Mutating a minibinder against an FCP1 homology domain

The target is an FCP1 homology domain-containing protein from a marine metagenome.

Target sequence: MITFKEFKKLNKNDITIFCDMDGVLTNFLGGIARHLGKKEFEQGDIDKVLLTDAGTSKGWWLALDPLPDQKTLWKYISQYNIEILSACPSICRNDKAVMEGKKAWVKKHCKPSPSKVNIVQRRDKRKFAAPNHILIDDHIRNTKDFESAGGLGIVHKSAIKTIKELKGMISG

Starting binder: HEFSDAQERELALYLIERRAADPAYVRRPRIDEDGRGQLVSGPPEVLAQSGQSSYEPLYDDDPEELDAELLAIYDELT

Computed backbone of the complex, before any changes:
Amino acid sequence: MITFKEFKKLNKNDITIFCDMDGVLTNFLGGIARHLGKKEFEQGDIDKVLLTDAGTSKGWWLALDPLPDQKTLWKYISQYNIEILSACPSICRNDKAVMEGKKAWVKKHCKPSPSKVNIVQRRDKRKFAAPNHILIDDHIRNTKDFESAGGLGIVHKSAIKTIKELKGMISG
Amino acid sequence: HEFSDAQERELALYLIERRAADPAYVRRPRIDEDGRGQLVSGPPEVLAQSGQSSYEPLYDDDPEELDAELLAIYDELT
């Protein structure tokens, strides 16, 4: 199968993969559902959790479960130079608590460790773009911004699908 | 303007409640067993989009607008 990304297949030793956390590695919406005690809720409910408990608590982020396919994804991508690239939501007013919680989560659940853990504002993810940089992110807006800035994006839906896309982009 | 943590929280809760009353703001994620959300309702333009997460973080494209809106609410209430 030919994709337009395959016309410029990347060398395995020259790439860096930037991996999102929420909705890619962490069960973020499951954490919201657990906090609220219900499986259906509004965006405003999420905003309130982020403003209050999640926005002020390292423990809230550390306590998130991995998604069921987190280990499958991490095992495959950790063969490359792998960095975390995750957003601290603007409504989370204690960004240090969020950052510490996310870093602790990575230390607990991502073996082997990534080479770097970058926790930034969502709009700044595109600053990490380069021709040999691949962003794995469940938000198409983030991958489109990254591509517009010169990088490559994968809109994450599952470990299996993301691994298939990566195999199509990378030689070796 | 610098708000205390308690003031900022109260102003932000007020902002969220006002936005929740706006029909254009409503998004309703439903959680599957894997924690992946799907929209079950929302504005038509959001429902038509593919590959987008079920949750859209508030003010993440313009964090300075959040600060400005909190100040505007403070001025309105005092």
């Amino acid at each position: 199968m030919i994709t337009f990304k395959e016309f410029k297949k990347l060398n395995k030793n020259d790439i860096t993969i930037f991996c999102d956390m929420d909705g890619v590695l962490t069960n973020f919406l499951g954490g919201i559902a657990r906090h609220l005690g219900k499986k259906e809720f509004e965006q405003g409910d999420i905003d309130k959790v982020l403003l209050t408990d999640a926005g002020t608590s390292k423990g809230w982020w550390l306590a998130l479960d991995p998604l069921p396919d987190q280990k499958t994804l991490w095992k495959y991508i950790s063969q490359y130079n792998i960095e975390i690239l995750s957003a601290c939501p603007s409504i989370c007013r204690n960004d240090k608590a969020v950052m510490e919680g996310k870093k602790a989560w990575v230390k607990k659940h991502c073996k082997p460790s990534p080479s770097k853990v970058n926790i930034v504002q969502r709009r700044d993810k595109r600053k990490f773009a380069a021709p040999n940089h691949i962003l794995i992110d469940d938000h198409i807006r983030n991958t489109k911004d990254f591509e517009s800035a010169g990088g490559l994006g994968i809109v994450h839906k599952s470990a299996i699908k993301t691994i298939k896309e990566l195999k199509g982009m990378i030689s070796g | 303007h610098e708000f205390s943590d308690a003031q900022e929280r109260e102003l932000a809760l007020y902002l969220i409640e006002r936005r929740a009353a706006d029909p254009a703001y409503v998004r309703r994620p439903r959680i599957d067993e894997d924690g992946r959300g799907q929209l079950v309702s929302g504005p038509p333009e959001v429902l038509a989009q593919s590959g987008q997460s079920s949750y859209e973080p508030l003010y993440d494209d313009d964090p300075e607008e959040l600060d400005a809106e909190l100040l505007a609410i403070y001025d309105e209430l005092t």

Every structure and outcome here is a computed prediction, and no binding has been measured.

The first trial puts aspartate in place of the binder's Glu17, a first-helix residue that packs against and forms a salt bridge with target Lys48. The design ranks higher and becomes the baseline. Asp17 loses the packing but keeps the salt bridge, so a shorter acid appears sufficient, though the contacts don't explain why it does better.

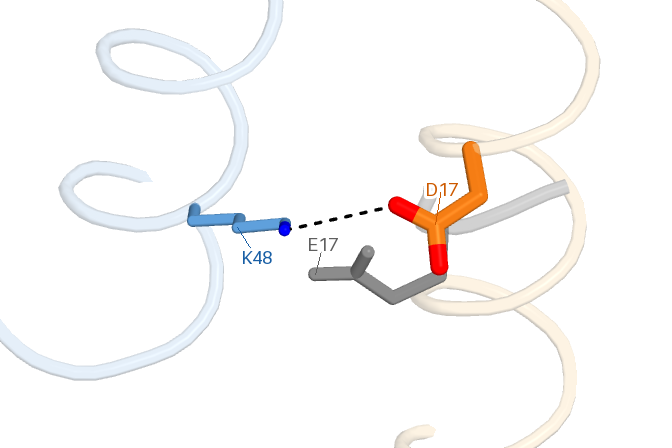
Aspartate in place of Glu17 beside target Lys48, with the old side chain gray, the new one orange and the target blue. Each close-up shows one of several predicted models, with close polar atoms joined by dashes; some don't hold up in repeat predictions, and the text doesn't count them.

Next comes phenylalanine in place of Pro29, in the binder's first strand. The proline touches target Phe41 and Glu42 and makes a backbone hydrogen bond with Phe41. This mutation is predicted to stabilize the complex greatly, and it is carried forward. Phe29 keeps those contacts and also reaches target Gln43 and Ile46. The ring probably covers a partly hydrophobic surface that proline is too small to fill.

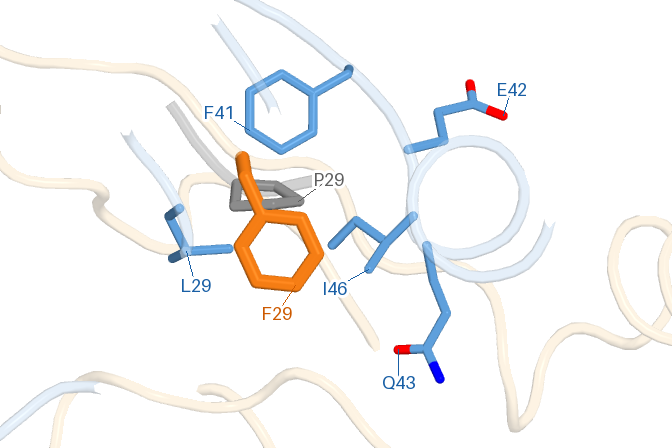
Phenylalanine in place of Pro29, with target Leu29, Phe41, Glu42, Gln43 and Ile46.

Back in the first helix, phenylalanine goes in place of Glu8, which forms a salt bridge with target Arg93. The ranking is essentially unchanged, so the baseline stays. The ring lies against target Leu51 and Arg93, perhaps giving back in packing about what is lost in charge pairing.

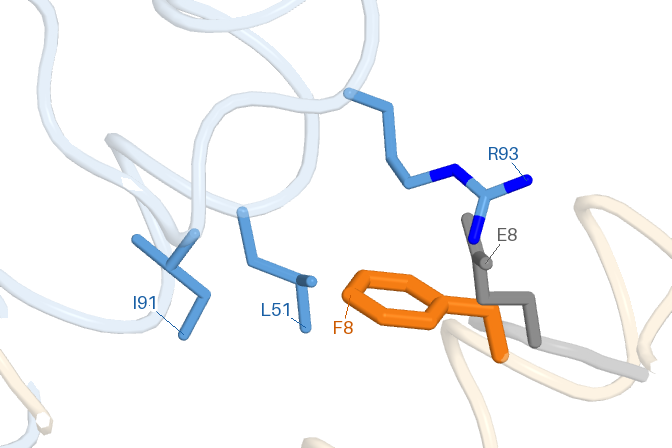
Phenylalanine in place of Glu8, with target Leu51, Ile91 and Arg93.

The fourth trial has alanine in place of Ser50, a binder loop residue that only grazes target Ile140. Predicted stability holds level, and the serine stays. Alanine makes no lasting contact, suggesting that little depends on this hydroxyl.

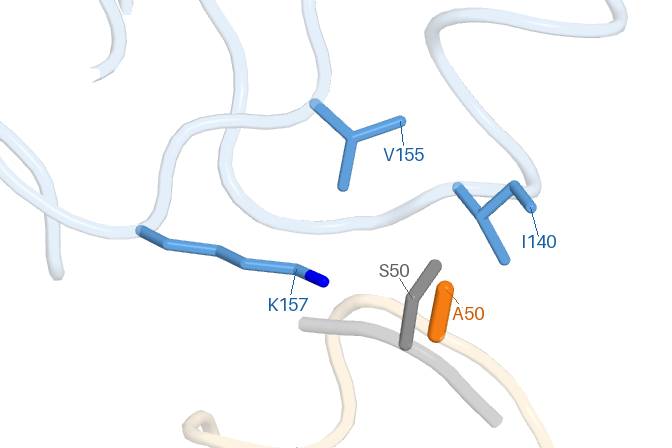
Alanine in place of Ser50, with target Ile140, Val155 and Lys157.

Methionine is then tried in place of Leu13, which rests on target Lys48 and Leu51 from the first helix. The design ranks about the same and is set aside. Methionine touches the same residues, so either hydrophobic side chain seems to serve.

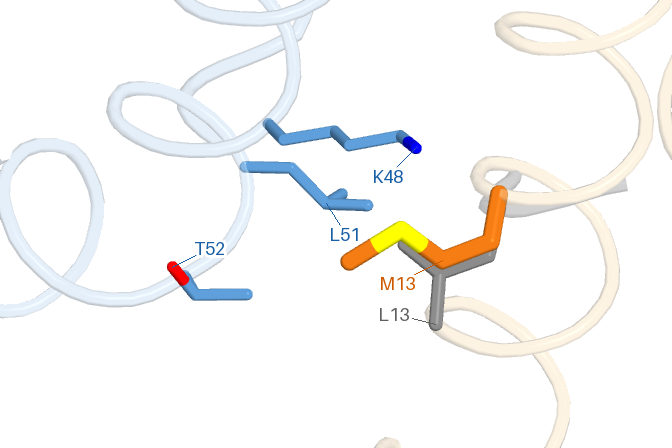
Methionine in place of Leu13, with target Lys48, Leu51 and Thr52.

The sixth trial puts tyrosine in place of the binder's Phe29, which sits against target Phe41, Glu42, Gln43 and Ile46. There is no clear predicted change, and phenylalanine remains. Tyrosine preserves the packing and adds a hydrogen bond to target Gln43. The ring is probably what counts, since a new hydrogen bond often just replaces one made with water.

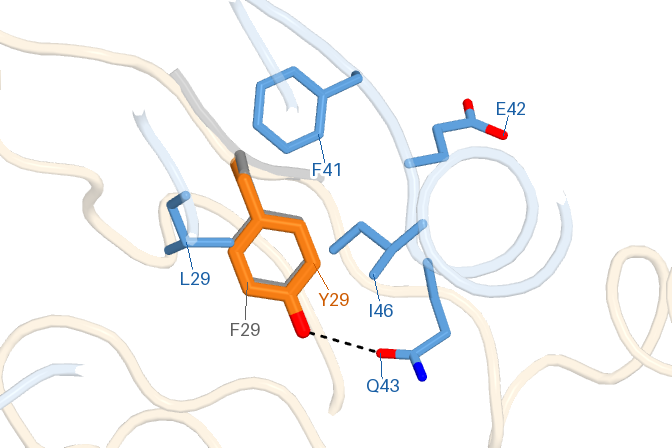
Tyrosine in place of Phe29, with target Leu29, Phe41, Glu42, Gln43 and Ile46.

Just before that strand, glutamate goes in place of the binder's Arg27, which packs on target Gln43 and shares a backbone hydrogen bond with it. The mutation is predicted to destabilize the complex and is dropped. The backbone bond survives, but the packing is lost. Placing an acid near target Glu42 may also be unfavorable.

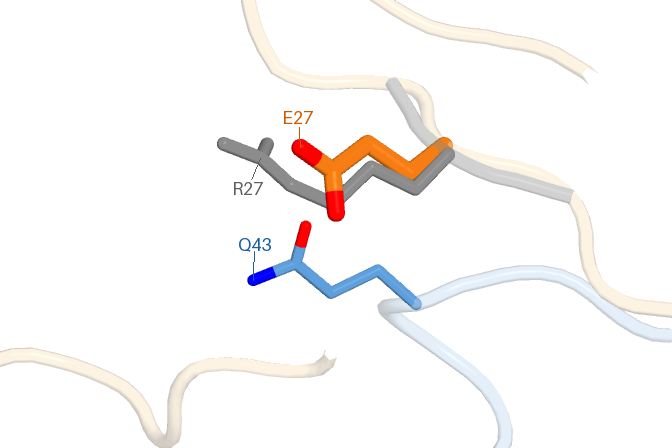
Glutamate in place of Arg27, with target Gln43.

Trial eight uses phenylalanine in place of Ile31. This first-strand residue nestles among target Leu29, Ala33, Lys39 and Phe41, with a backbone hydrogen bond to Lys39. The design ranks lower, so isoleucine stays. The ring keeps the backbone bond and the Ala33 contact, but otherwise shifts to target Asn27 and Gly30. It seems too bulky for the recess that isoleucine fits.

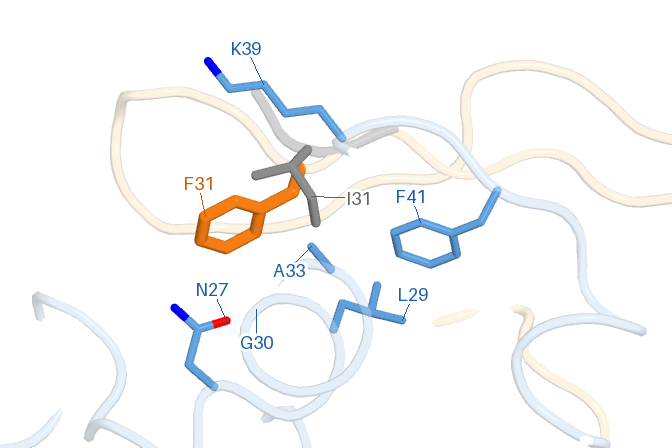
Phenylalanine in place of Ile31, with target Asn27, Leu29, Gly30, Ala33, Lys39 and Phe41.

The ninth trial puts proline in place of Tyr25, a binder loop residue that brushes target Gln43 in the baseline. The prediction is a less stable complex, and the mutation is discarded. Proline has no persistent target contact. Losing so faint a touch explains little, but the tyrosine may help shape the binder's own loop.

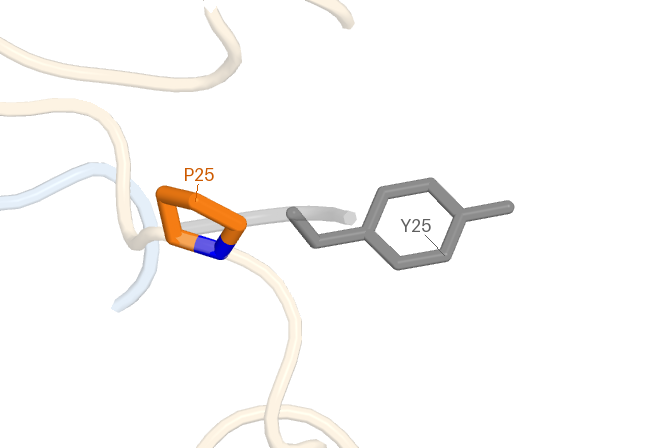
Proline in place of Tyr25, with the old binder overlaid on the new pose and no target residue near enough to draw.

Trial ten combines phenylalanine in place of Glu8, glycine in place of Pro57, glutamine in place of Tyr59 and leucine in place of Asp61. Glu8 pairs with target Arg93. In the binder's long loop, Pro57 skims target Gln43, the Tyr59 backbone hydrogen-bonds to target Ser90, and Asp61 forms salt bridges with target Arg122 and Arg141. Together they are predicted to stabilize the complex, and all four enter the baseline.

Phe8 now packs on target Leu51, Ile91 and Arg93. Gly57 lightly touches target Gln43 and Asp47, Gln59 rests on target Leu50, and the Leu61 backbone bonds to target Ser90. The binder's Leu58 gains backbone hydrogen bonds to target Asp47 and Ser90, and its Asp60 gains one to target Arg141, while its Tyr55 loses its hold on target Ile46 and Asp47. The loop appears to have resettled, perhaps helped by glycine's flexibility. No single mutation can take the credit, and Phe8 alone was neutral.

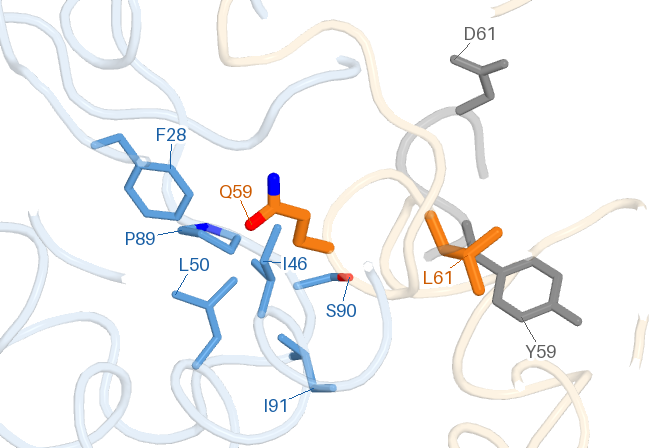
Glutamine in place of Tyr59 and leucine in place of Asp61, with the old binder overlaid on the new pose and target Phe28, Ile46, Leu50, Pro89, Ser90 and Ile91.

The next trial has tyrosine in place of Arg28, aspartate in place of Phe29, phenylalanine in place of Glu56 and glutamine in place of Pro63. Arg28 forms a salt bridge with target Glu42, and Phe29 covers target Leu29, Phe41, Glu42, Gln43 and Ile46. Glu56 grazes target Gln43, while Pro63, in the binder's third helix, lies against target Ser90, Gln121 and Arg123. This set ranks lower and is not kept.

Tyr28 packs on target Phe41 and Glu42, trading the salt bridge for a hydrogen bond. Asp29 retains only its contacts with Phe41, and Phe56 and Gln63 scarcely reach the target. Losing the ring at position 29 is a plausible cause given the earlier trials, but it is not isolated here.

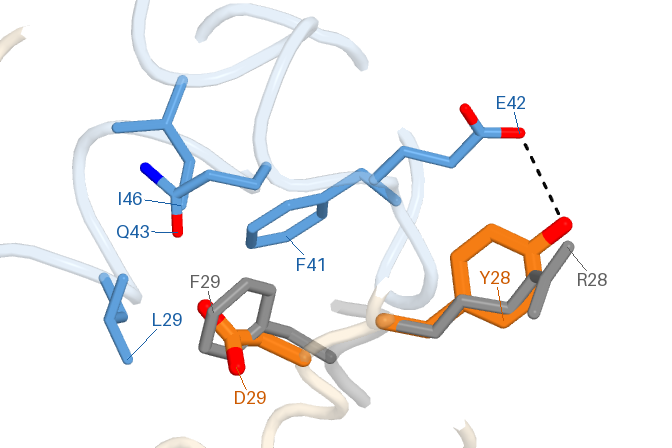
Tyrosine in place of Arg28 and aspartate in place of Phe29, with target Leu29, Phe41, Glu42, Gln43 and Ile46.

Trial twelve puts leucine in place of Arg30, aspartate in place of Glu56, isoleucine in place of Leu58 and glutamine in place of Asp62. Arg30 pairs with target Glu40, and Glu56 skims target Gln43. Leu58 packs on target Asp47 and Ile91, while Asp62 touches target Arg123 and forms salt bridges with target Arg122 and Arg141. The result ranks level with the baseline, which stands.

Leu30 and Gln62 keep their packing but lose the salt bridges, and Ile58 packs as leucine did without the backbone bond to target Asp47. Asp56 picks up a salt bridge with target Arg141 and a backbone bond to target Gln43, so gains and losses may cancel.

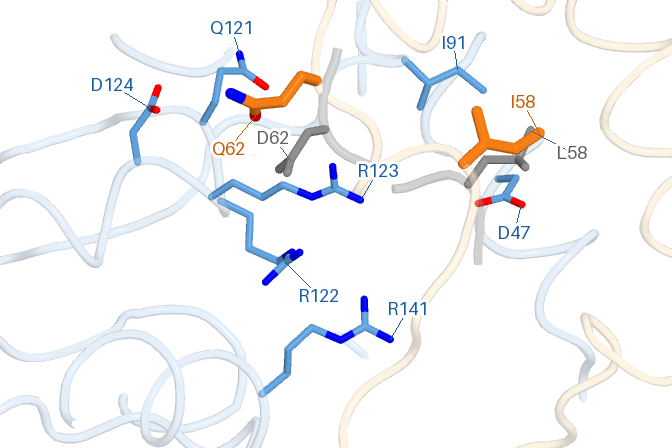
Isoleucine in place of Leu58 and glutamine in place of Asp62, with target Asp47, Ile91, Gln121, Arg122, Arg123, Asp124 and Arg141.

Trial thirteen brings methionine in place of Ala12, lysine in place of Arg36, asparagine in place of Gln52 and leucine in place of Glu64. Ala12 touches target Leu51, and Arg36, in the binder's second strand, rests on target Leu67 and pairs with target Asp69. Gln52 brushes target Gly23, Leu29 and Asp138, and Glu64 pairs with target Arg123. The combination is predicted to destabilize the complex and is left behind.

Met12 extends to target Ile91, and Asn52 remains peripheral. Lys36 leaves arginine's partners for a hydrogen bond to the backbone of target Lys157, and Leu64 hardly meets Arg123. The lost salt bridges may be responsible, although the mutations cannot be judged separately.

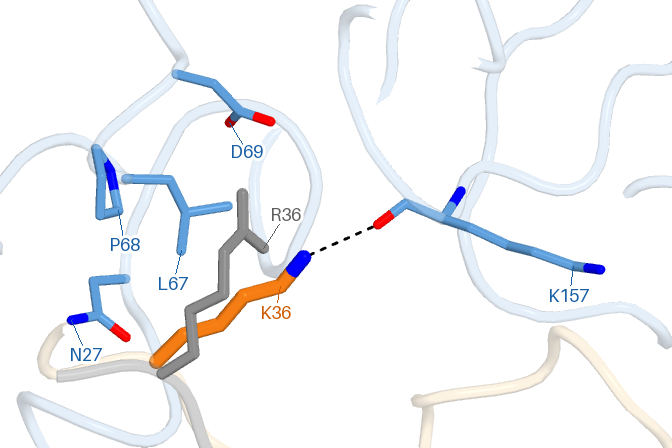
Lysine in place of Arg36, with target Asn27, Leu67, Pro68, Asp69 and Lys157.

Glutamine is then tried in place of the binder's Tyr25, which still only grazes target Gln43. The design ranks lower, and tyrosine is retained. Like proline, glutamine makes no steady contact. The penalty therefore seems to come from losing tyrosine, rather than just from proline's rigidity, though the interface contacts don't show why.

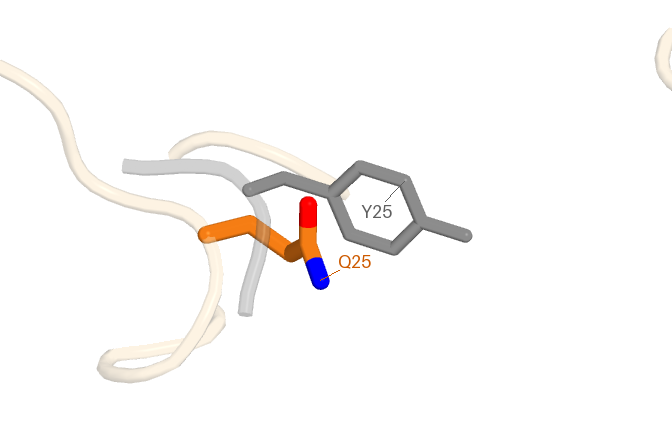
Glutamine in place of Tyr25, with no target residue near enough to draw.

Trial fifteen puts tryptophan in place of Arg9, which leans on target Leu51 from the first helix. Predicted stability is about the same, so arginine stays. Tryptophan also packs only on Leu51, and its extra bulk apparently finds nothing more to fill.

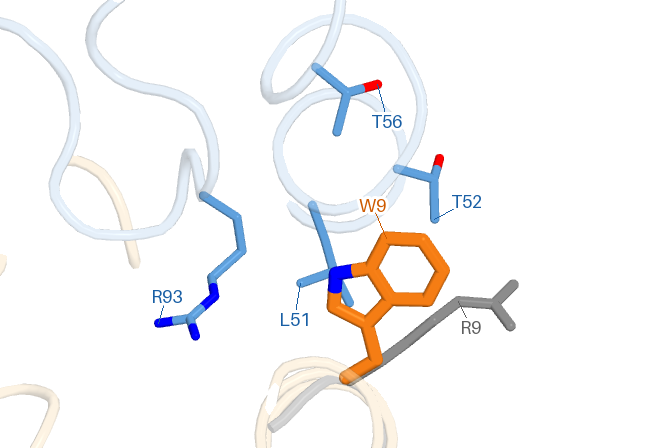
Tryptophan in place of Arg9, with target Leu51, Thr52, Thr56 and Arg93.

The best design overall is the one from trial ten, carrying Phe8, Asp17, Phe29, Gly57, Gln59 and Leu61. It ranks far higher than the starting binder, and its interface is predicted with confidence.

Final binder: HEFSDAQFRELALYLIDRRAADPAYVRRFRIDEDGRGQLVSGPPEVLAQSGQSSYEGLQDLDPEELDAELLAIYDELT

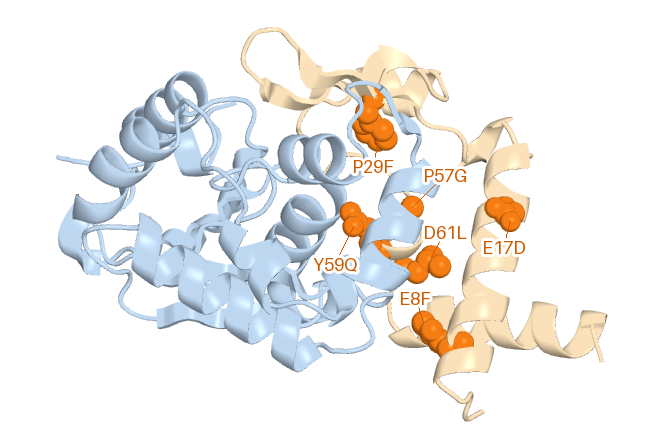
The final complex, with the target pale blue, the binder pale orange and the side chains that differ from the start as orange spheres.

Against this target, the predictions favor a binder strand held by backbone hydrogen bonds to target Lys39 and Phe41. It wants an aromatic ring at binder position 29, reaching target Ile46, and a compact hydrophobic residue such as isoleucine at 31. The first helix covers target Leu51 with nonpolar surface from positions 8, 9, 12 and 13, and offers a short acid at 17 to target Lys48.

The best-ranked design also lays the backbone of binder residues 58 to 61 against target Asp47, Ser90 and Arg141. Its acids at 62, 64 and 65 face target Arg122, Arg123 and Arg141, and its arginines at 28, 30 and 36 meet target Glu42, Glu40 and Asp69, though none of these pairs is tested alone. The predictions argue against an acid at binder position 27, a bulky ring at 31, and replacing Tyr25, however little it seems to touch.